Mutating a minibinder against a clostridial Immunity protein 30 domain

The target is an Immunity protein 30 domain-containing protein from Clostridia.

Target sequence: MQLESVIVFLKGVMDMEKYFEKMKEYLNMETEIPYEEFETYFKDVIEFLSKDYLNLAQEETIKGRFILTILMSNSEDRAKRFKNMAKKYKKIYDKSHLWAEALTLRLLKMGMTKDQIIQAEQELNDSI

Starting binder sequence: EEEEDDDDDDDYSRRQRRFFRRYRRKQAKELDEFEEIFQAFQQDPSLEGDFAAFLASEGKSRDEIRLLLSIAMAD

The predicted pose of the binder on its target:
Amino acid sequence: MQLESVIVFLKGVMDMEKYFEKMKEYLNMETEIPYEEFETYFKDVIEFLSKDYLNLAQEETIKGRFILTILMSNSEDRAKRFKNMAKKYKKIYDKSHLWAEALTLRLLKMGMTKDQIIQAEQELNDSI
Amino acid sequence: EEEEDDDDDDDYSRRQRRFFRRYRRKQAKELDEFEEIFQAFQQDPSLEGDFAAFLASEGKSRDEIRLLLSIAMAD
Repeated sequence: MQLESVIVFLKGVMDMEKYFEKMKEYLNMETEIPYEEFETYFKDVIEFLSKDYLNLAQEETIKGRFILTILMSNSEDRAKRFKNMAKKYKKIYDKSHLWAEALTLRLLKMGMTKDQIIQAEQELNDSI
Repeated sequence: EEEEDDDDDDDYSRRQRRFFRRYRRKQAKELDEFEEIFQAFQQDPSLEGDFAAFLASEGKSRDEIRLLLSIAMAD
């Protein structure tokens, strides 16, 4: 086992867990976060995935996809509620959708079915 | 004044439940379509154009489609 491969794997687990815990924090707040914090979180997630998506195990890939689907749903809802910001939220939606589909491809290639992906994300949602 | 109306917590909870229902509904439909088109492409690589057309119908750019195709074709 190469030491560098273990380090990359552990870093991927740690970084995805950080984003997942932050998403849980946001989902448990009494009010929604403002656009700037939402955008910063989104950009950080995308930057991480763009660099490391190939190094994620199945569990981390599921967590990443789960986060992206929440960003998509929330961006879509925000775009309807805040017309002056709709173009900005659409950009976040579109980029999140791209990476959700990228991670879907990864999960399908790993042998998961759509029903297994849905069930795994339901279990994550229940853990919030 | 006068009223501390705590019914806002129920409205917040209902909004979270609506968000979750919408999320599940959208995901199930999109995953169904995506899995079907990807599996067809996996079995028949000549369907690359059909897969790309599906992605374009979602509003994906040429660069975005290229990324997803490279992921679909990678080991």

All structures and binding changes here come from a computational model that scores predicted interfaces, and none is measured.

Mutant 1. Glu64→Gln, in the binder's third helix, leaves predicted affinity about the same, and the starting sequence remains the best design so far. Both side chains rest against target Leu98. They are similar in length and shape, so removing the charge need not disturb that contact. Nearby, binder Leu67 loses target Trp99 and binder Leu68 loses target Leu105, while the binder's backbone gains hydrogen bonds to target Arg106 and Lys109.

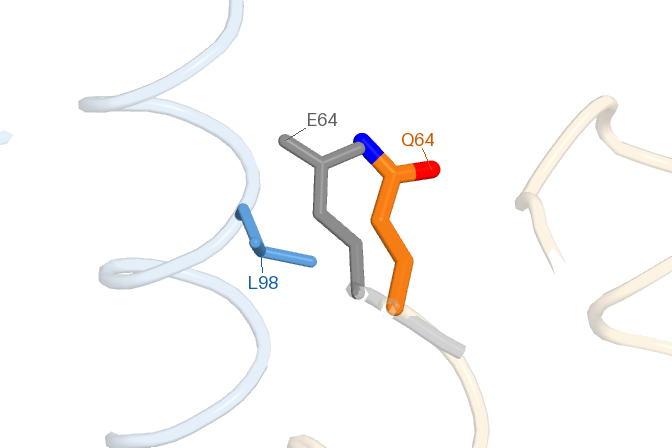
Glu64→Gln beside target Leu98, with the old side chain in gray, the new one in orange and the target in blue. Throughout, dashed lines are the polar contacts of just the one model drawn; some don't hold up in repeat predictions, and the text doesn't count them.

Mutant 2. Leu31→Val, in the first helix, is predicted to weaken binding and is dropped. Leucine lies against target Arg65, Thr104, Lys114, Ile117 and Ile118, a site that combines nonpolar side chains with the hydrocarbon stems of charged ones. Valine retains only Thr104 and Lys114. It is still hydrophobic, but probably too short to fill the space. Binder Ala28 picks up target Ile118, while the salt bridge from binder Lys26 to target Glu76 disappears.

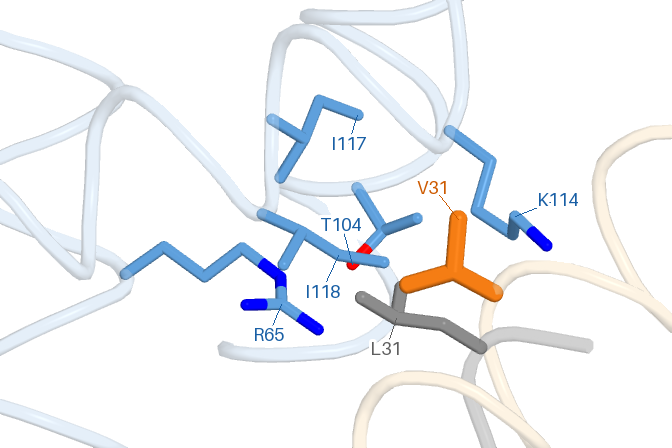
Leu31→Val among target Arg65, Thr104, Lys114, Ile117 and Ile118.

Mutant 3. With Phe38→Ile, further along the first helix, predicted affinity falls, so phenylalanine stays. Either residue touches target Leu105, Leu108 and Lys109, and the identity of the partners does not explain the loss. A broad, flat ring may cover the leucines and the lysine's stem more fully than a smaller, branched side chain can.

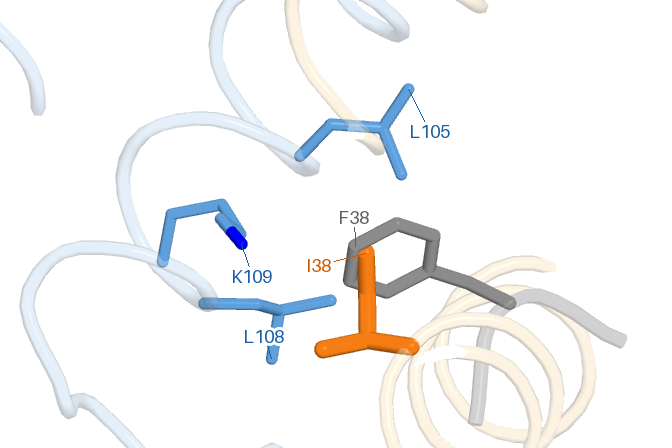
Phe38→Ile with target Leu105, Leu108 and Lys109.

Mutant 4. Leu31→Gln is predicted to destabilize the complex greatly and is not kept. Like valine, glutamine holds on to target Thr104 and Lys114 but gives up Arg65, Ile117 and Ile118, and binder Lys26 again loses its salt bridge to target Glu76. Glutamine has the length that valine lacks, but it ends in an amide, which is costly to bury without a hydrogen-bond partner. The two mutants suggest that this site needs both reach and a nonpolar tip.

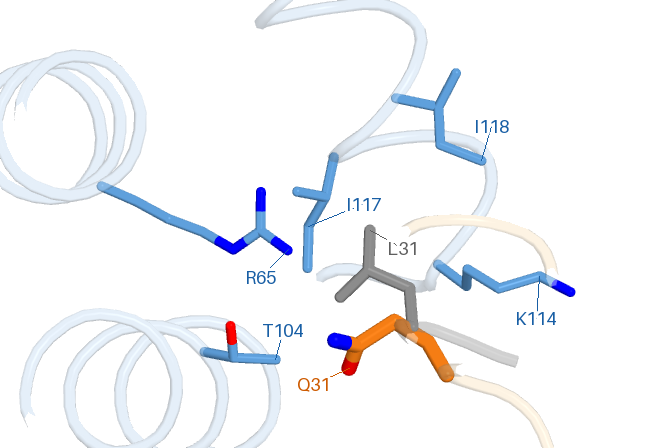
Leu31→Gln with target Arg65, Thr104, Lys114, Ile117 and Ile118.

Mutant 5. Lys60→Glu, in the loop between the second and third helices, makes little difference to predicted affinity, and lysine is retained. Lysine leans on target Leu98 and forms a salt bridge with target Glu101. Glutamate keeps the Leu98 contact, lies against the like-charged Glu101 and gains a hydrogen bond to target His97. Binder Leu67 also comes away from target Leu98 and Trp99. The new hydrogen bond may offset the charge reversal, or the salt bridge may have contributed little.

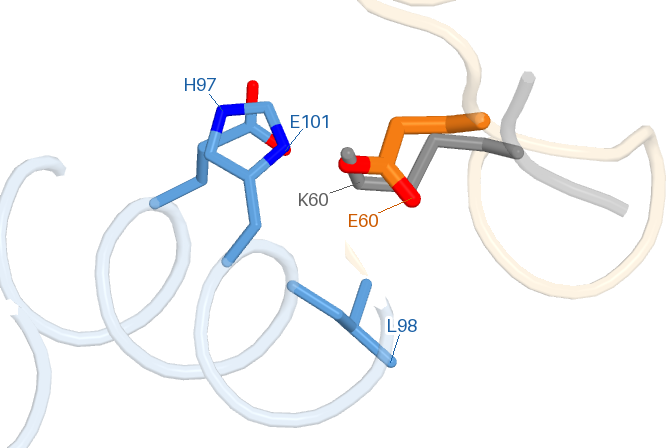
Lys60→Glu near target His97, Leu98 and Glu101.

Mutant 6. Predicted affinity decreases with Phe54→Leu in the second helix, and the mutation is discarded. Neither side chain makes a lasting contact with the target, so there is no direct explanation at this position. Elsewhere, the salt bridge between binder Lys26 and target Glu76 is lost. The larger ring may help to hold the binder's own helices in place, although the interface contacts cannot establish that.

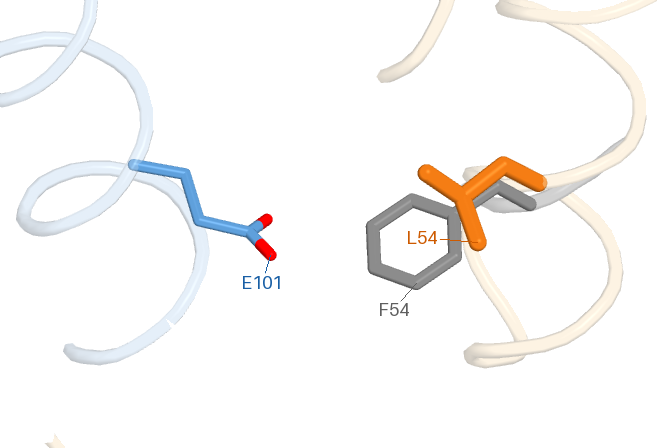
Phe54→Leu, with target Glu101 also drawn.

Mutant 7. Phe34→Asn, in the first helix, is predicted to weaken binding severely, and the starting sequence is still the best design so far. The phenyl ring sits against target Glu101, Thr104 and Leu105. Asparagine loses all of these and merely grazes target Leu108. Replacing a large nonpolar ring with a short amide probably leaves a gap over this target helix, and asparagine is also less suited to forming a helix itself. Binder Lys60 loses target Leu98 as well, and binder Lys26 loses target Glu76.

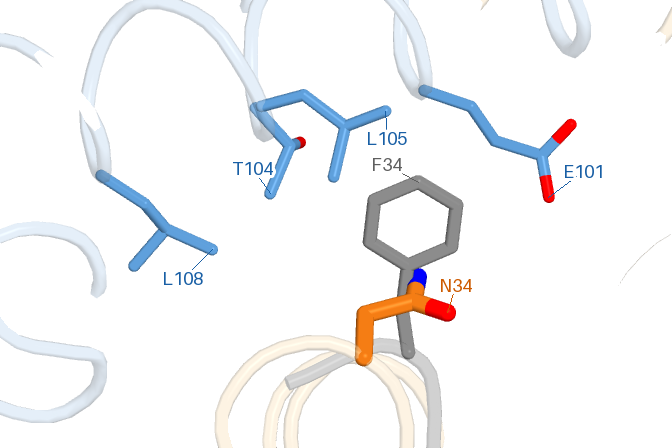
Phe34→Asn with target Glu101, Thr104, Leu105 and Leu108.

Mutant 8. Leu68→Trp, in the third helix, is far inferior by the score and is set aside. Leucine fits against target Leu98, Glu101, Ala102 and Leu105, which lie on successive turns of one helix. With tryptophan the model cannot place the binder reliably, so no new contacts can be described. A likely reason is that the indole is too bulky where the helices come close around the small Ala102.

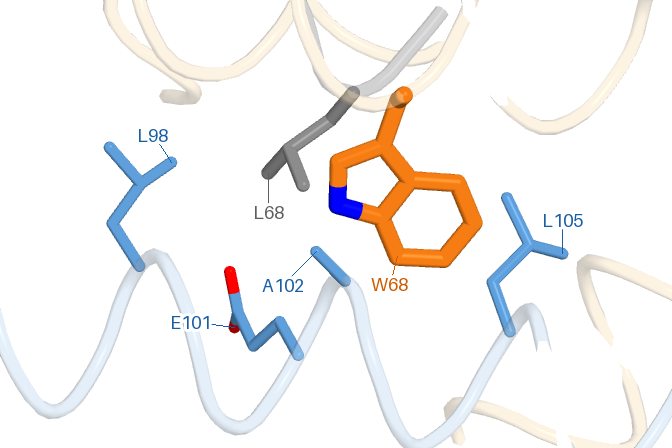
Leu68→Trp with target Leu98, Glu101, Ala102 and Leu105.

Mutant 9. Arg17→Lys, in the first helix, is predicted to strengthen binding, and this mutant becomes the best design so far. The positive charge is preserved, and neither residue is in consistent contact with the target. The differences appear at neighboring positions. Binder Arg24 now rests on target Gln122, while binder Arg15 loses both its salt bridge to target Asp77 and its unfavorable closeness to target Arg81. The helix may sit a little differently, but the contacts give no clear cause for the gain.

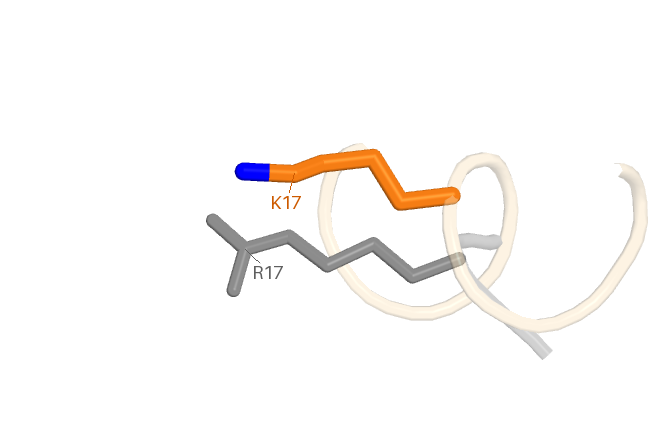
Arg17→Lys, with no target residue near enough to draw.

Mutant 10. Lys60→His leaves predicted affinity essentially unchanged and is not carried forward. In the best design so far, this loop lysine hydrogen-bonds to target His97 as well as touching Leu98 and pairing with Glu101. Histidine lies against His97 and Leu98 and exchanges the salt bridge for a hydrogen bond to Glu101. Lysine, glutamate and histidine all keep the Leu98 contact and each finds a polar partner, which may be why charge matters so little here.

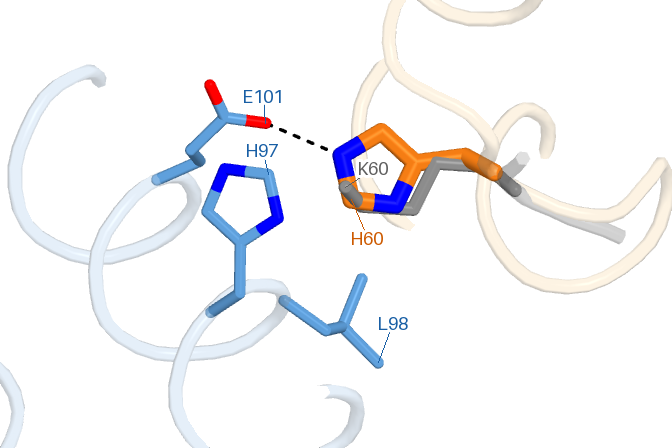
Lys60→His near target His97, Leu98 and Glu101.

Mutant 11. Predicted affinity rises with Phe19→His in the first helix, so the best design so far now carries Lys17 and His19. Phenylalanine lies against target Ser73, whereas histidine only brushes Ser73 and Asp77. Less contact does not by itself account for the gain. This part of the target is polar, and a smaller ring that is more easily solvated may suit it better than a phenyl group, even without a defined hydrogen bond.

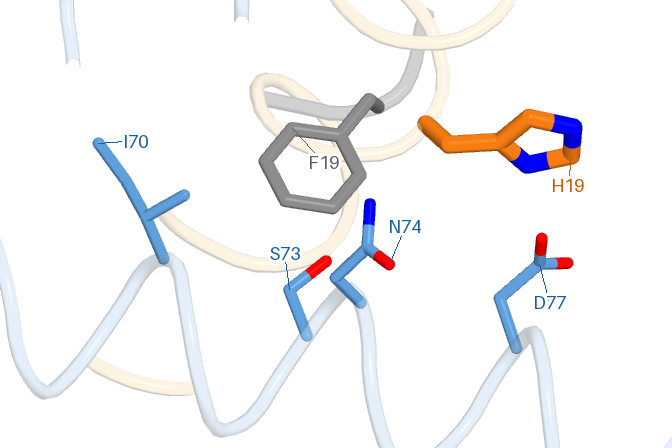
Phe19→His with target Ile70, Ser73, Asn74 and Asp77.

Mutant 12. Met73→Phe, at the end of the third helix, sharply lowers predicted affinity, and methionine stays. Both residues make only slight contact with target Lys109, so the size of the loss is not explained locally. Binder Ile71 loses target Leu105 and binder Lys60 loses its hydrogen bond to target His97, while binder Tyr12 gains one to target Asn74. A rigid ring in place of a flexible chain may unsettle the third helix.

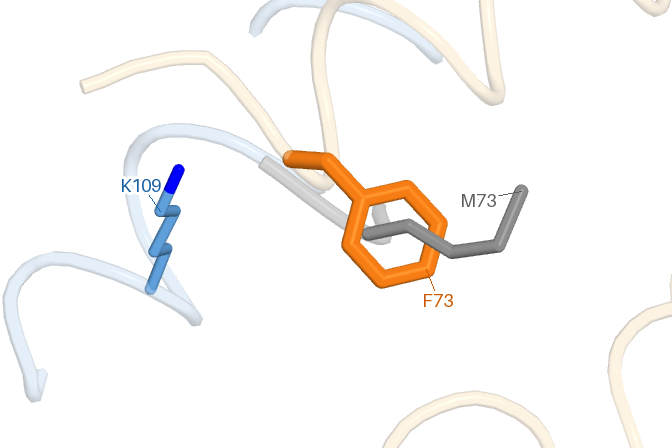
Met73→Phe beside target Lys109.

Mutant 13. Glu4→Thr, in the binder's acidic N-terminal tail, has no appreciable effect on predicted affinity and is not adopted. Neither residue engages the target in any stable way, and no other contacts change. Removing a single charge from a long acidic stretch away from the interface would be expected to matter little.

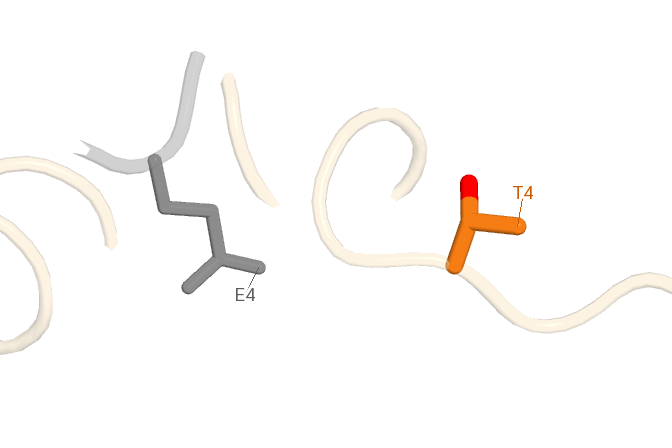
Glu4→Thr, with the old binder superimposed on the new pose and no target residue close enough to show.

Mutant 14. Glu64→Gln, now made alongside Lys17 and His19, is predicted to destabilize the complex substantially and is dropped. As in mutant 1, both side chains rest on target Leu98. Elsewhere, binder Phe20 loses target Ser73, binder Leu31 loses target Ile117, and binder Lys60 loses its hydrogen bond to target His97. In return, binder Gln16 bonds to target Asp77, and binder Ile71 gains target Trp99 and a backbone hydrogen bond to Arg106. Since the same mutation was neutral earlier, the loss may reflect a shifted pose or variability in the prediction more than a specific need for the charge.

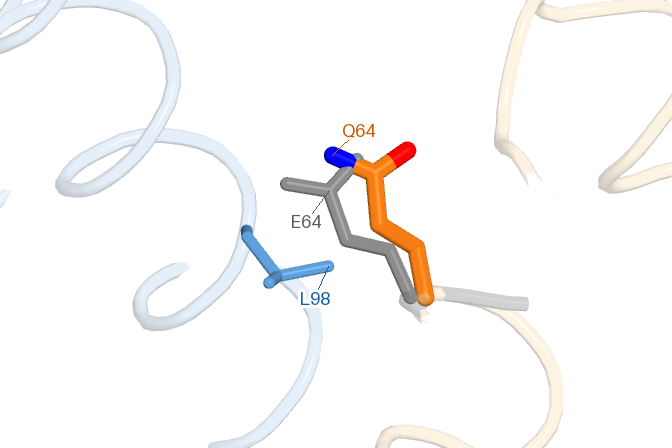
Glu64→Gln next to target Leu98.

Mutant 15. Tyr12→Phe, near the start of the first helix, is about level by the score, and tyrosine is kept. Tyrosine lies along a target loop at Glu30, Thr31 and Glu32. Phenylalanine stays on Thr31 and Glu32, and its backbone forms a hydrogen bond with the backbone of Glu30. The ring appears to supply the useful contact, with little need for the hydroxyl.

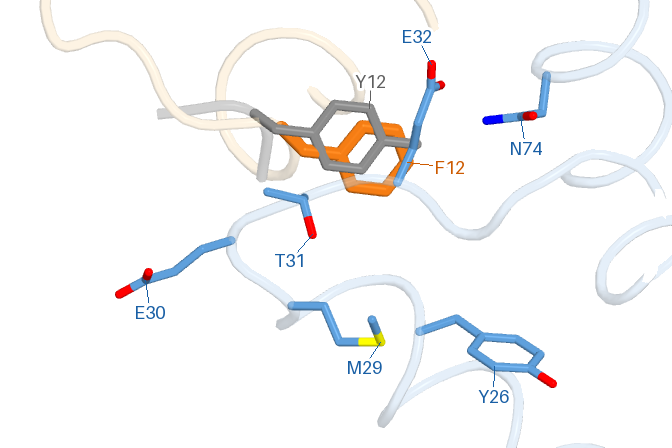
Tyr12→Phe with target Tyr26, Met29, Glu30, Thr31, Glu32 and Asn74.

Mutant 16. Lys17→Glu is predicted to weaken binding, so lysine remains. In the best design so far it just reaches target Asn28, while glutamate has no persistent partner. Binder Phe20 also loses target Ser73, and binder Tyr23 loses target Met72. The target carries several acidic residues along this face, so a negative charge may be unwelcome. Charge cannot be the whole explanation at this position, because arginine also fares worse than lysine.

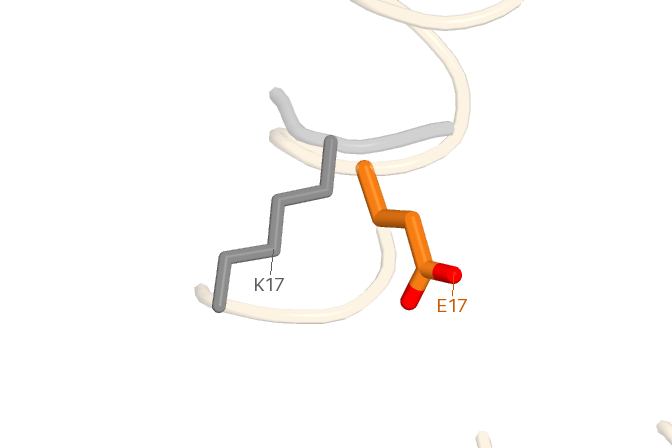
Lys17→Glu, with the old binder overlaid on the new pose and no target residue within drawing range.

Mutant 17. Arg24→Leu, in the middle of the first helix, is predicted to stabilize the complex and is carried forward. Arginine lies against target Gln122 and hydrogen-bonds to it. Leucine gives up that bond but rests on both Glu121 and Gln122, probably covering their hydrocarbon portions. Binder Lys17 now touches target Asn125 and makes a backbone hydrogen bond to it, and binder Gln16 gains target Leu27, although binder Phe20 loses target Ser73 and binder Leu31 loses target Ile117. A compact nonpolar residue may let the first helix settle closer to the target's C-terminal helix.

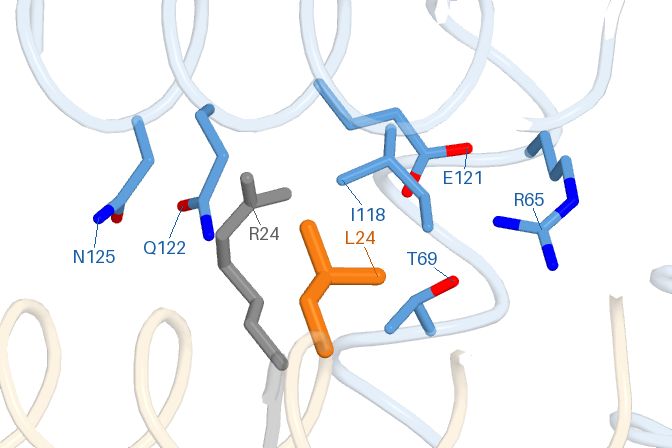
Arg24→Leu with target Arg65, Thr69, Ile118, Glu121, Gln122 and Asn125.

The best design overall is mutant 17, which combines Arg17→Lys, Phe19→His and Arg24→Leu. Its predicted affinity is far higher than that of the starting binder, and its interface is modelled with confidence.

Final binder sequence: EEEEDDDDDDDYSRRQKRHFRRYLRKQAKELDEFEEIFQAFQQDPSLEGDFAAFLASEGKSRDEIRLLLSIAMAD

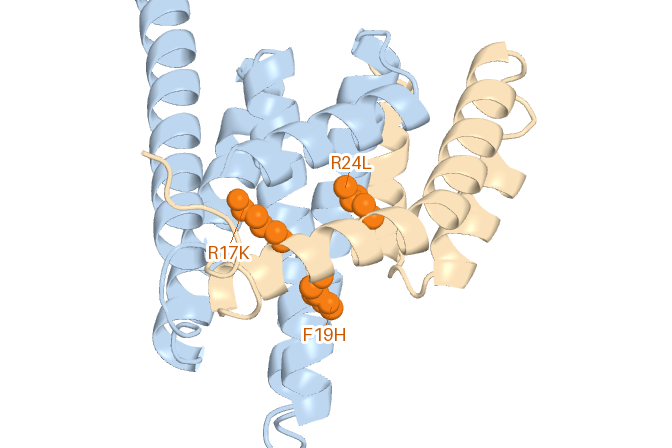
The final complex, with the target in pale blue, the binder in pale orange and the side chains that differ from the start as orange spheres.

The predictions favor a binder that covers the target helix from Leu98 to Lys109, and the adjoining site around Lys114 and Ile118, with well-fitted nonpolar side chains. On the binder, this means leucine at 31, phenylalanine at 34 and 38, and leucine at 68. Smaller or polar replacements at the first three positions lower predicted affinity, as does the much larger tryptophan at 68. Binder Leu67 and Ile71 extend this surface, and Phe20 and Tyr23 cover the region around target Thr69, though none of these is tested by mutation.

Further along the first helix's footprint, the predictions favor leucine over arginine at binder position 24, against target Glu121 and Gln122, and histidine over phenylalanine at 19. At 17 they prefer lysine, which in the final model reaches target Asn125 and Ile128, to either arginine or glutamate. Binder positions 4, 12 and 60 tolerate the substitutions tried. Binder Phe54, Glu64 and Met73 are best left in place, since changing them can cost predicted affinity even when their own contacts with the target look the same.